The target is the tail assembly chaperone from Kairosalinivirus: MADYEIQGYEFNLVPRTKANIDSVQSIIEDNEEKRRKMIQFVQDLAEDKDDPTDLDTDEAEAKAKEELGYAEVMNQWELRRAIFKEALSGPTDQLDMEQVTWDQLEEVRTDFLPPSMRYLDVLDAS

The starting binder is a nanobody, numbered sequentially along its chain: DVQLVESGGGLVQPGGSLRLSCAASESVFIVSNLAWYRQGPGEQRELVAVISVNGTTRYADSVKGRFTISRDNAKNMVYLLMSNLRPEDTAVYYCNRYRKEPWGQGTQVTVSS

The predicted pose of the binder on its target:
Amino acid sequence: MADYEIQGYEFNLVPRTKANIDSVQSIIEDNEEKRRKMIQFVQDLAEDKDDPTDLDTDEAEAKAKEELGYAEVMNQWELRRAIFKEALSGPTDQLDMEQVTWDQLEEVRTDFLPPSMRYLDVLDAS
Amino acid sequence: DVQLVESGGGLVQPGGSLRLSCAASESVFIVSNLAWYRQGPGEQRELVAVISVNGTTRYADSVKGRFTISRDNAKNMVYLLMSNLRPEDTAVYYCNRYRKEPWGQGTQVTVSS
């Protein structure tokens, strides 16, 4: 019996091996690093201003993308779609992703990576 | 299409407190100076508070010491904690990028006994 049926296709969670957990968590951690780098770059530009609120943040973002080699920062939908595709075994490439709902994305994310499991990756850092 | 959602407004007694929240569809917030504005009945929209991308804050004189703007970049949230509210604080409150368009629907705050 499949864990999910979506748009007529059947899917299962990939096994929660260390490798699969690490793969999904690396999507999250890589995106957070890109966010931090983008924010730090724009904050550094703001510190050069007499009044930081005078910084044109559209121009600052454009400079940041150019300097960082276009660090794509996924929004909450894009991040969940990336996790969804990585956490499922099955034909995700057959799905109309525009019709996959927020609730479906969130269910898969929380089923695969409940908050309690993120703690375990930190213990391996030594 | 407007991707800013203000919430947390309501009816409150004079002297009361209220926290407004603003969520954005993301990438807008991570590198933006963010602000709260308000518009009372028959009045022009006015700046209430701004928080820069590096956390520097500024407030309108009418709200200094009573209101606190803050941001949570991890959650793409901006907050306005309003304390010691007065009837003249009654307005529709808007969250936006500082000096940018477009505007959302806002959230109504009414201070009345």

All structures and effects on binding here are computed estimates, untested by experiment.

Is a binder with S to D at position 52 and Y to R at position 98 predicted to bind better or worse than the start?

Result: Far worse; the model finds no reliable binding arrangement. Binder S52 originally rests against target P52 and T53, and binder Y98 against T53. Charges may be unwelcome there, but neither mutation can be blamed individually.

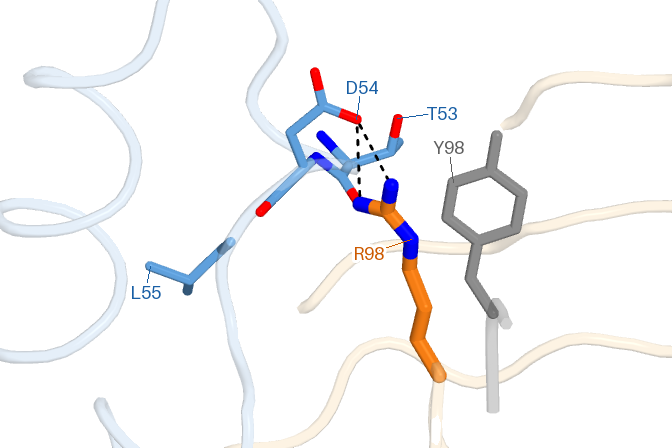
Y to R at position 98 near target T53, D54 and L55, with the old side chain gray, the new one orange and the target blue. Throughout, dashed lines are the polar contacts of just the one model drawn; some don't hold up in repeat predictions, and the text doesn't count them.

Would N to H at position 33, with S to A at position 52, be a predicted improvement?

Result: Yes, and this mutant becomes the running best. Binder N33 hydrogen-bonds to the backbone of target T53, whereas H33 bonds to the backbone of P52 and L55 and packs against T53 and T57. Binder A52 keeps only the P52 contact. Elsewhere, binder N54 gains a hydrogen bond to target E47, and binder K100 loses its salt bridge to target D56. Histidine's polar ring plausibly helps, though the mutations share the credit.

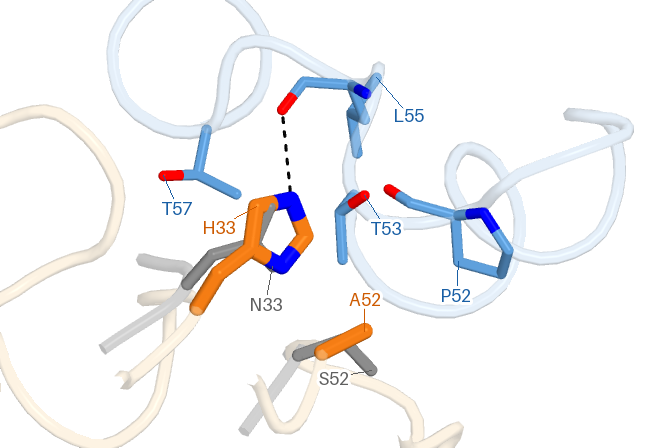
N to H at position 33 and S to A at position 52, with target P52, T53, L55 and T57.

Do Y to K at position 98 and K to T at position 100 affect predicted binding?

Result: They seem to: it weakens. Binder Y98's packing on target T53 and binder K100's salt bridge to target D58 both vanish, and neither replacement finds a lasting partner. Either loss could matter.

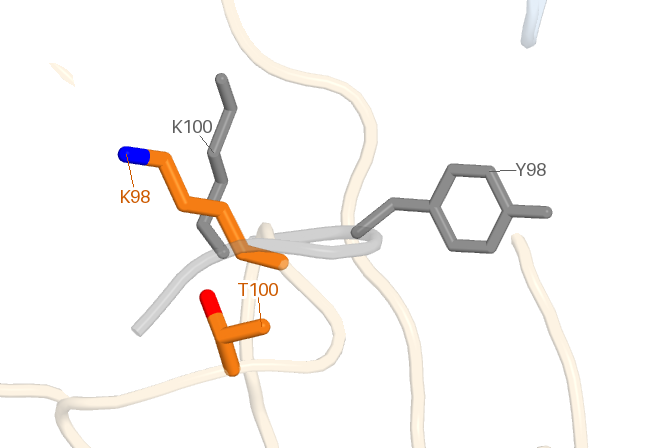
Y to K at position 98 and K to T at position 100, with the old binder superimposed on the new pose and no target residue near enough to draw.

Does S to K at position 27 cost us any predicted binding?

Result: No, it holds about level, and we keep S27. The serine only grazes target R35, and the lysine only grazes target E72, V73 and E78. Nearby acids apparently offer little without a salt bridge.

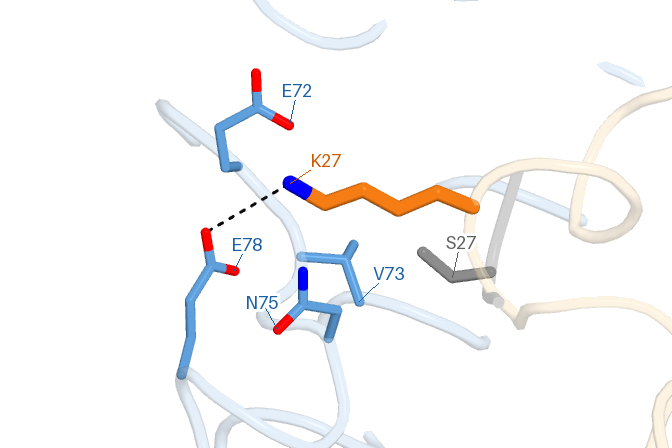
S to K at position 27 near target E72, V73, N75 and E78, with the old binder superimposed on the new pose.

Are V to P at position 53 and Y to E at position 98 tolerated without loss of predicted affinity?

Result: No, it falls sharply, and no convincing complex emerges. Binder V53 packs against target V42 and Q43 and hydrogen-bonds to Q43 through its backbone. Proline could disturb that geometry, while glutamate removes the ring lying on target T53. This mutant cannot separate the effects.

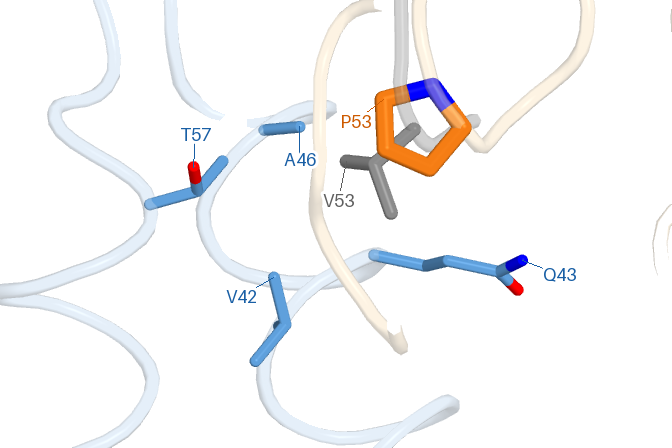
V to P at position 53, placed on the earlier pose beside target V42, Q43, A46 and T57.

What about V to A at position 53: better or worse than the running best?

Result: Worse; predicted binding drops. Alanine only brushes target V42, Q43 and T57, and the backbone hydrogen bond disappears. Valine's branches probably fill the space against this helix and steady the binder's loop.

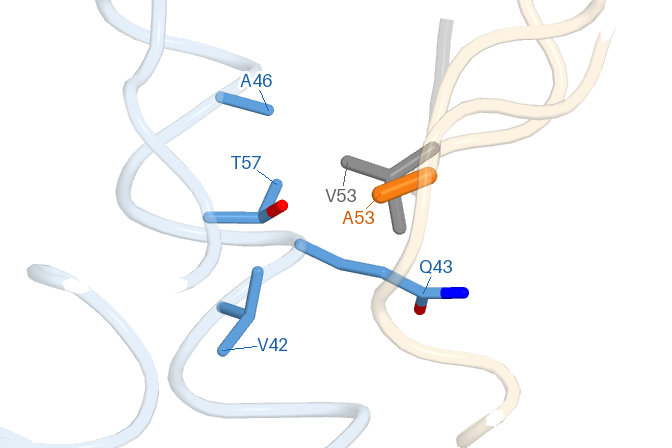
V to A at position 53, with target V42, Q43, A46 and T57.

Are I to N at position 30 and V to W at position 31 expected to improve on the running best?

Result: Yes, a predicted improvement, and both carry forward. Binder N30 keeps isoleucine's packing on target R35 and I39 and adds a hydrogen bond to R35. Binder W31 keeps valine's contacts with target M38, I39 and E61, extends to V42 and V73, and hydrogen-bonds to E61. A large ring with an NH donor seems suited to this greasy patch edged by an acid, although neither mutation is tested alone.

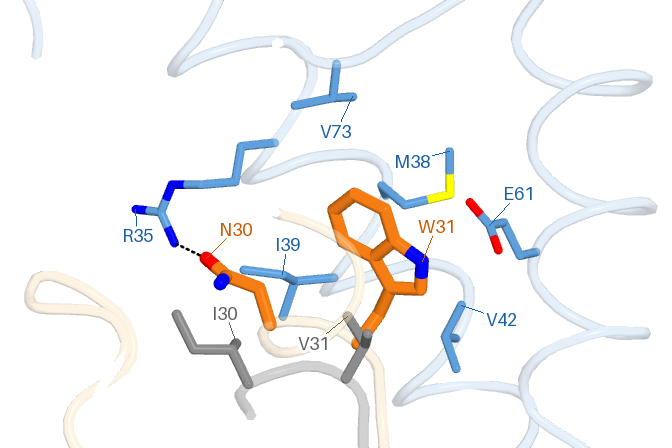
I to N at position 30 and V to W at position 31, with target R35, M38, I39, V42, E61 and V73.

Does H to Y at position 33 change predicted binding?

Result: It seems to: it weakens greatly, leaving no dependable model of the complex. Tyrosine is longer than histidine and probably cannot fit while reproducing the bonds to the backbone of target P52 and L55.

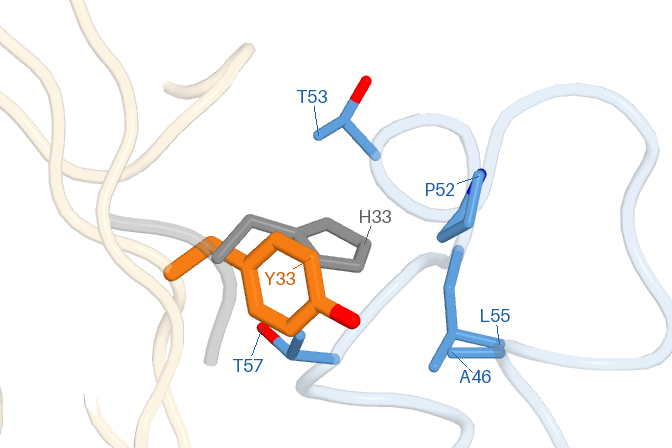
H to Y at position 33, with target A46, P52, T53, L55 and T57.

Is there a predicted cost to Y to D at position 98?

Result: Yes, the model loses binding. Tyrosine packs on target T53, whereas aspartate scarcely reaches target T57. This lone mutation suggests that the ring is useful, and a negative charge may also suit this acidic target poorly.

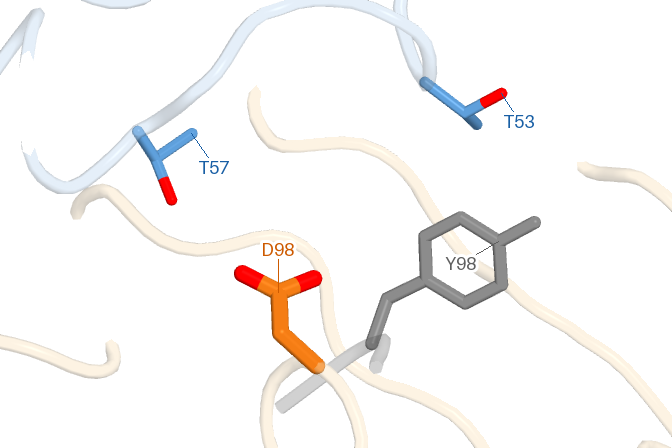
Y to D at position 98, with target T53 and T57.

Does predicted affinity survive V to S at position 28 and V to G at position 53?

Result: No, much of it is lost. Binder position 28 only skims target E61 either way. Binder G53 gives up valine's packing and backbone bond, retaining a faint touch on target Q43, and binder N54 lets go of target E47. The alanine mutant points toward position 53, though position 28 may contribute.

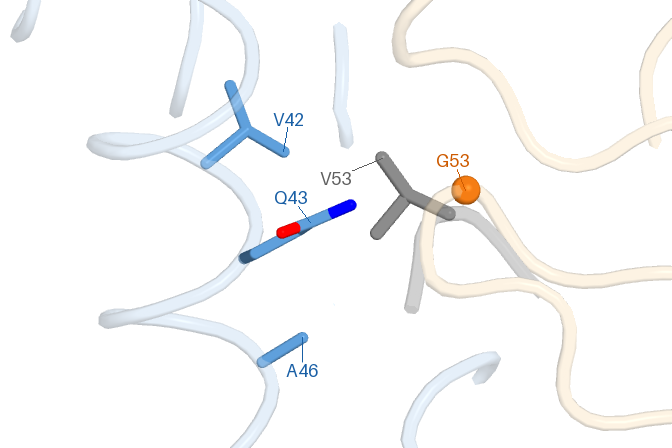
V to G at position 53, with target V42, Q43 and A46.

Suppose we order S to G at position 27 with V to D at position 50. Should we expect better or worse binding?

Result: Far worse, with no trustworthy complex predicted. In the running best, binder S27 packs on target V73 and bonds to the backbone of M74, while binder V50 lies against target T53. A looser loop, a partly buried charge or both could be responsible.

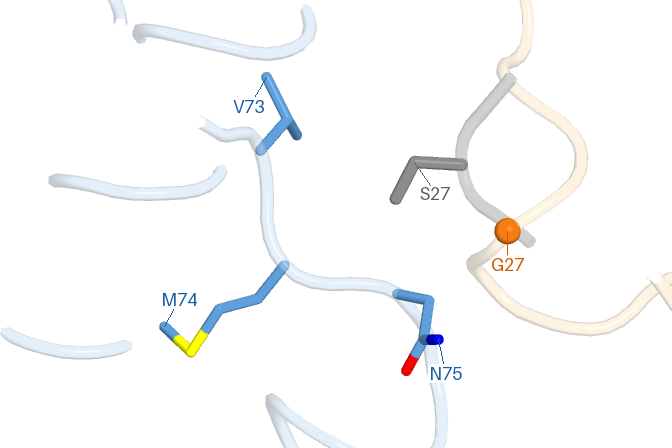
S to G at position 27, placed on the earlier pose beside target V73, M74 and N75.

Would N to W at position 30 and K to H at position 100 be a predicted step forward?

Result: No, a step backward. Binder W30 still packs on target R35 and I39 but lacks asparagine's hydrogen bond, and binder H100 drops the salt bridge to target D58. Binder W31 also loses its bond to target E61. The added bulk apparently cannot offset these losses.

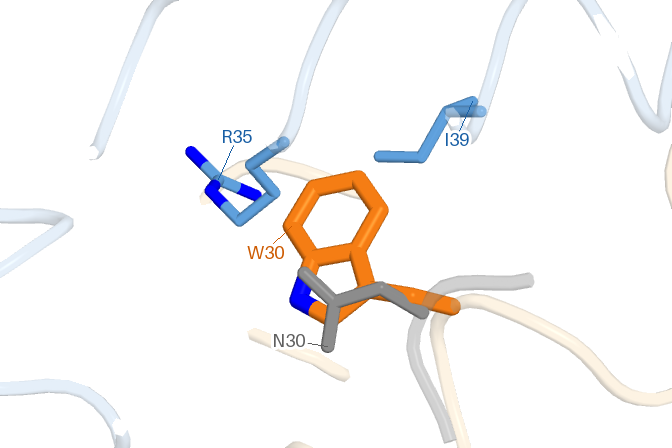
N to W at position 30, with target R35 and I39.

Does H to L at position 33 make a difference to predicted binding?

Result: It appears to: binding weakens markedly in the model. Leucine packs only on target T53, and its side chain cannot hydrogen-bond to the backbone of P52 or L55. Binder Y98 also leaves T53. Hydrophobic bulk alone seems insufficient here.

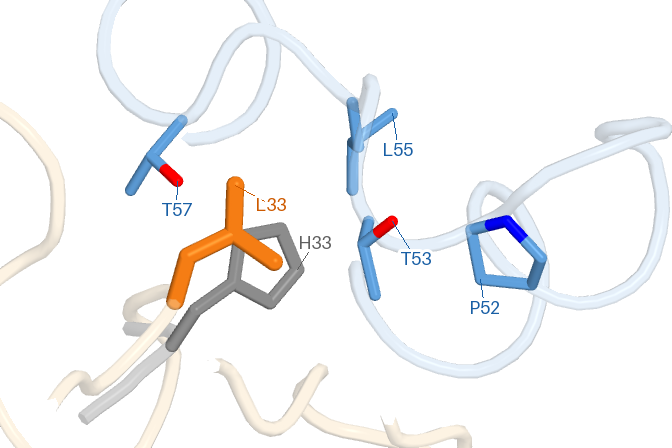
H to L at position 33, with target P52, T53, L55 and T57.

Does V to P at position 53, on its own, cost us predicted binding?

Result: Yes, a great deal; again no credible complex forms. So proline is damaging even with binder Y98 intact. It lacks a backbone NH and constrains the loop, which probably spoils the fit against target V42 and Q43.

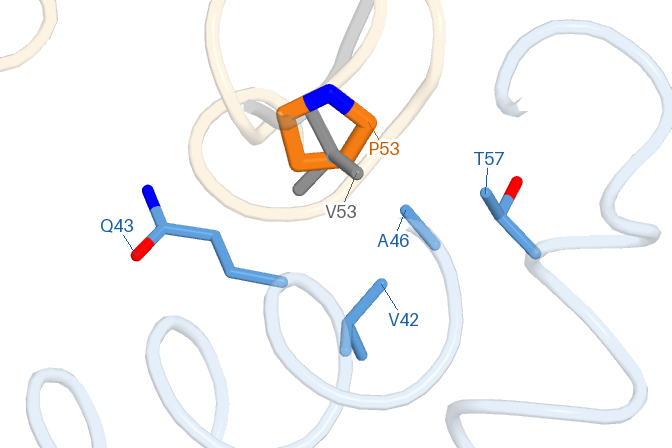
V to P at position 53 as a single mutation, beside target V42, Q43, A46 and T57.

Is S to P at position 27 tolerated without loss of predicted affinity?

Result: Yes, predicted affinity even improves, giving a new running best. Proline keeps serine's packing on target V73 and trades the bond to the M74 backbone for packing on N75. Its ring may fit this target loop better while stiffening the binder's own.

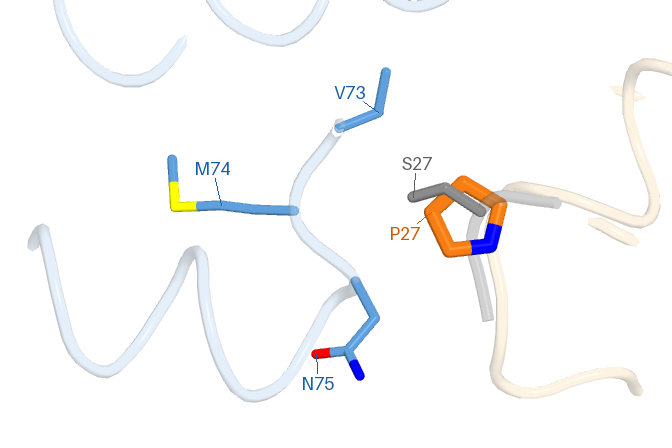
S to P at position 27, with target V73, M74 and N75.

With P to S at position 27 and H to N at position 33, is predicted binding better or worse?

Result: Much worse. Binder S27 regains its bond to target M74 but leaves N75, undoing the previous gain. Binder N33 bonds to the backbone of target T53 and L55 but lacks histidine's packing on T53 and T57. Hydrogen bonds alone may not suffice at position 33, although both reversions could contribute.

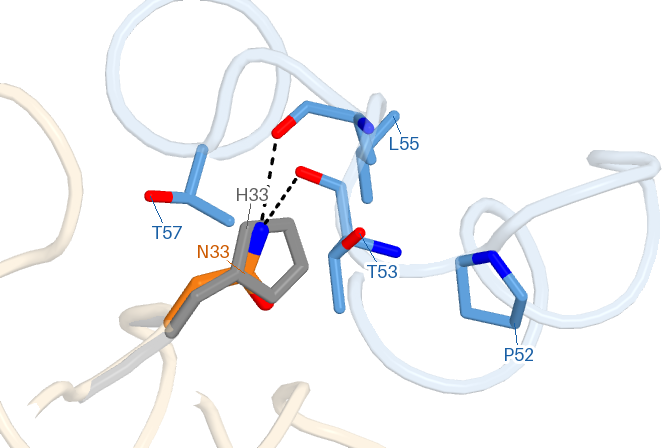
H to N at position 33, with target P52, T53, L55 and T57.

Are V to T at position 50 and N to V at position 54 a predicted improvement?

Result: No, roughly equal, so neither is kept. Binder position 50 loses an already marginal touch on target T53. Binder V54 keeps target P52 but exchanges asparagine's A46 contact and E47 hydrogen bond for packing on Q43 and E47, perhaps an even trade.

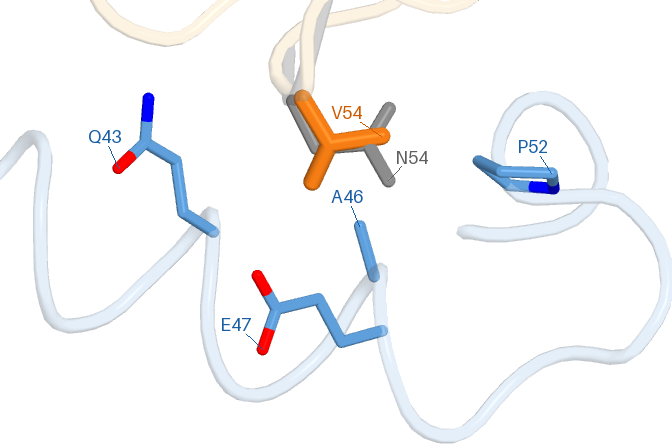
N to V at position 54, with target Q43, A46, E47 and P52.

Does S to T at position 32 affect predicted binding?

Result: It seems to: it weakens. Both residues only graze target T57. Binder N30 loses its packing on target R35, but the contacts offer no clear explanation.

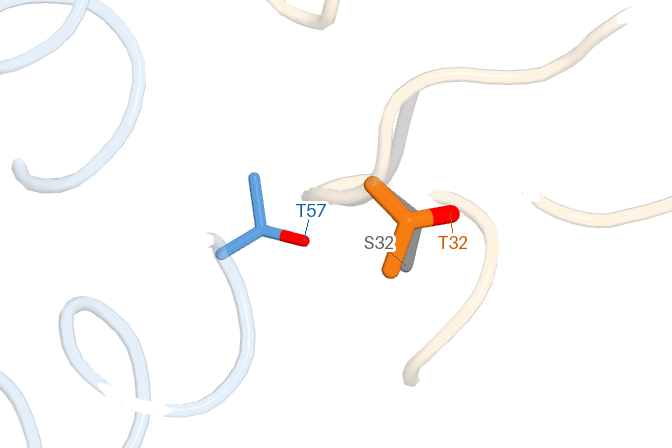
S to T at position 32, with target T57.

The best design overall, predicted to bind far better than the start, carries P27, N30, W31, H33 and A52: DVQLVESGGGLVQPGGSLRLSCAASEPVFNWSHLAWYRQGPGEQRELVAVIAVNGTTRYADSVKGRFTISRDNAKNMVYLLMSNLRPEDTAVYYCNRYRKEPWGQGTQVTVSS

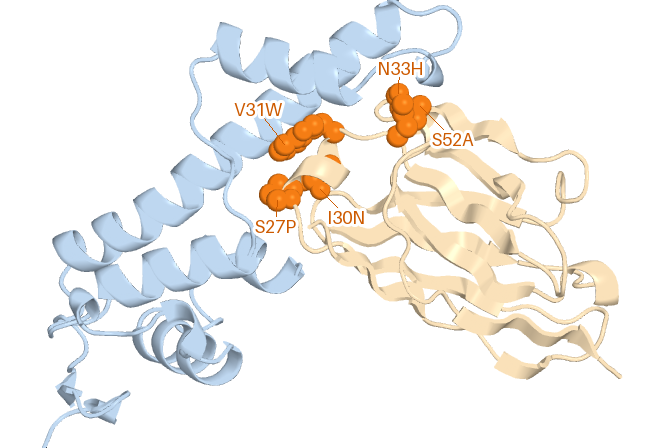
The final complex, with the target pale blue, the binder pale orange and side chains that differ from the start as orange spheres.

What does this target want from a binder? The predictions favor a large aromatic at binder position 31, covering target M38, I39, V42 and V73 and bonding to E61, paired with asparagine at position 30 for target R35. They favor histidine at position 33, combining backbone hydrogen bonds with packing, valine at position 53 against target V42 and Q43, and proline at position 27 against target V73 and N75. They also support keeping binder Y98 on target T53, and the best design retains salt bridges from binder R97 and K100 to target D58.

Binder positions 50 and 54 appear to allow some variation. The predictions discourage shrinking position 53 or putting proline there, tyrosine or leucine at position 33, aspartate at position 98 and threonine at position 32.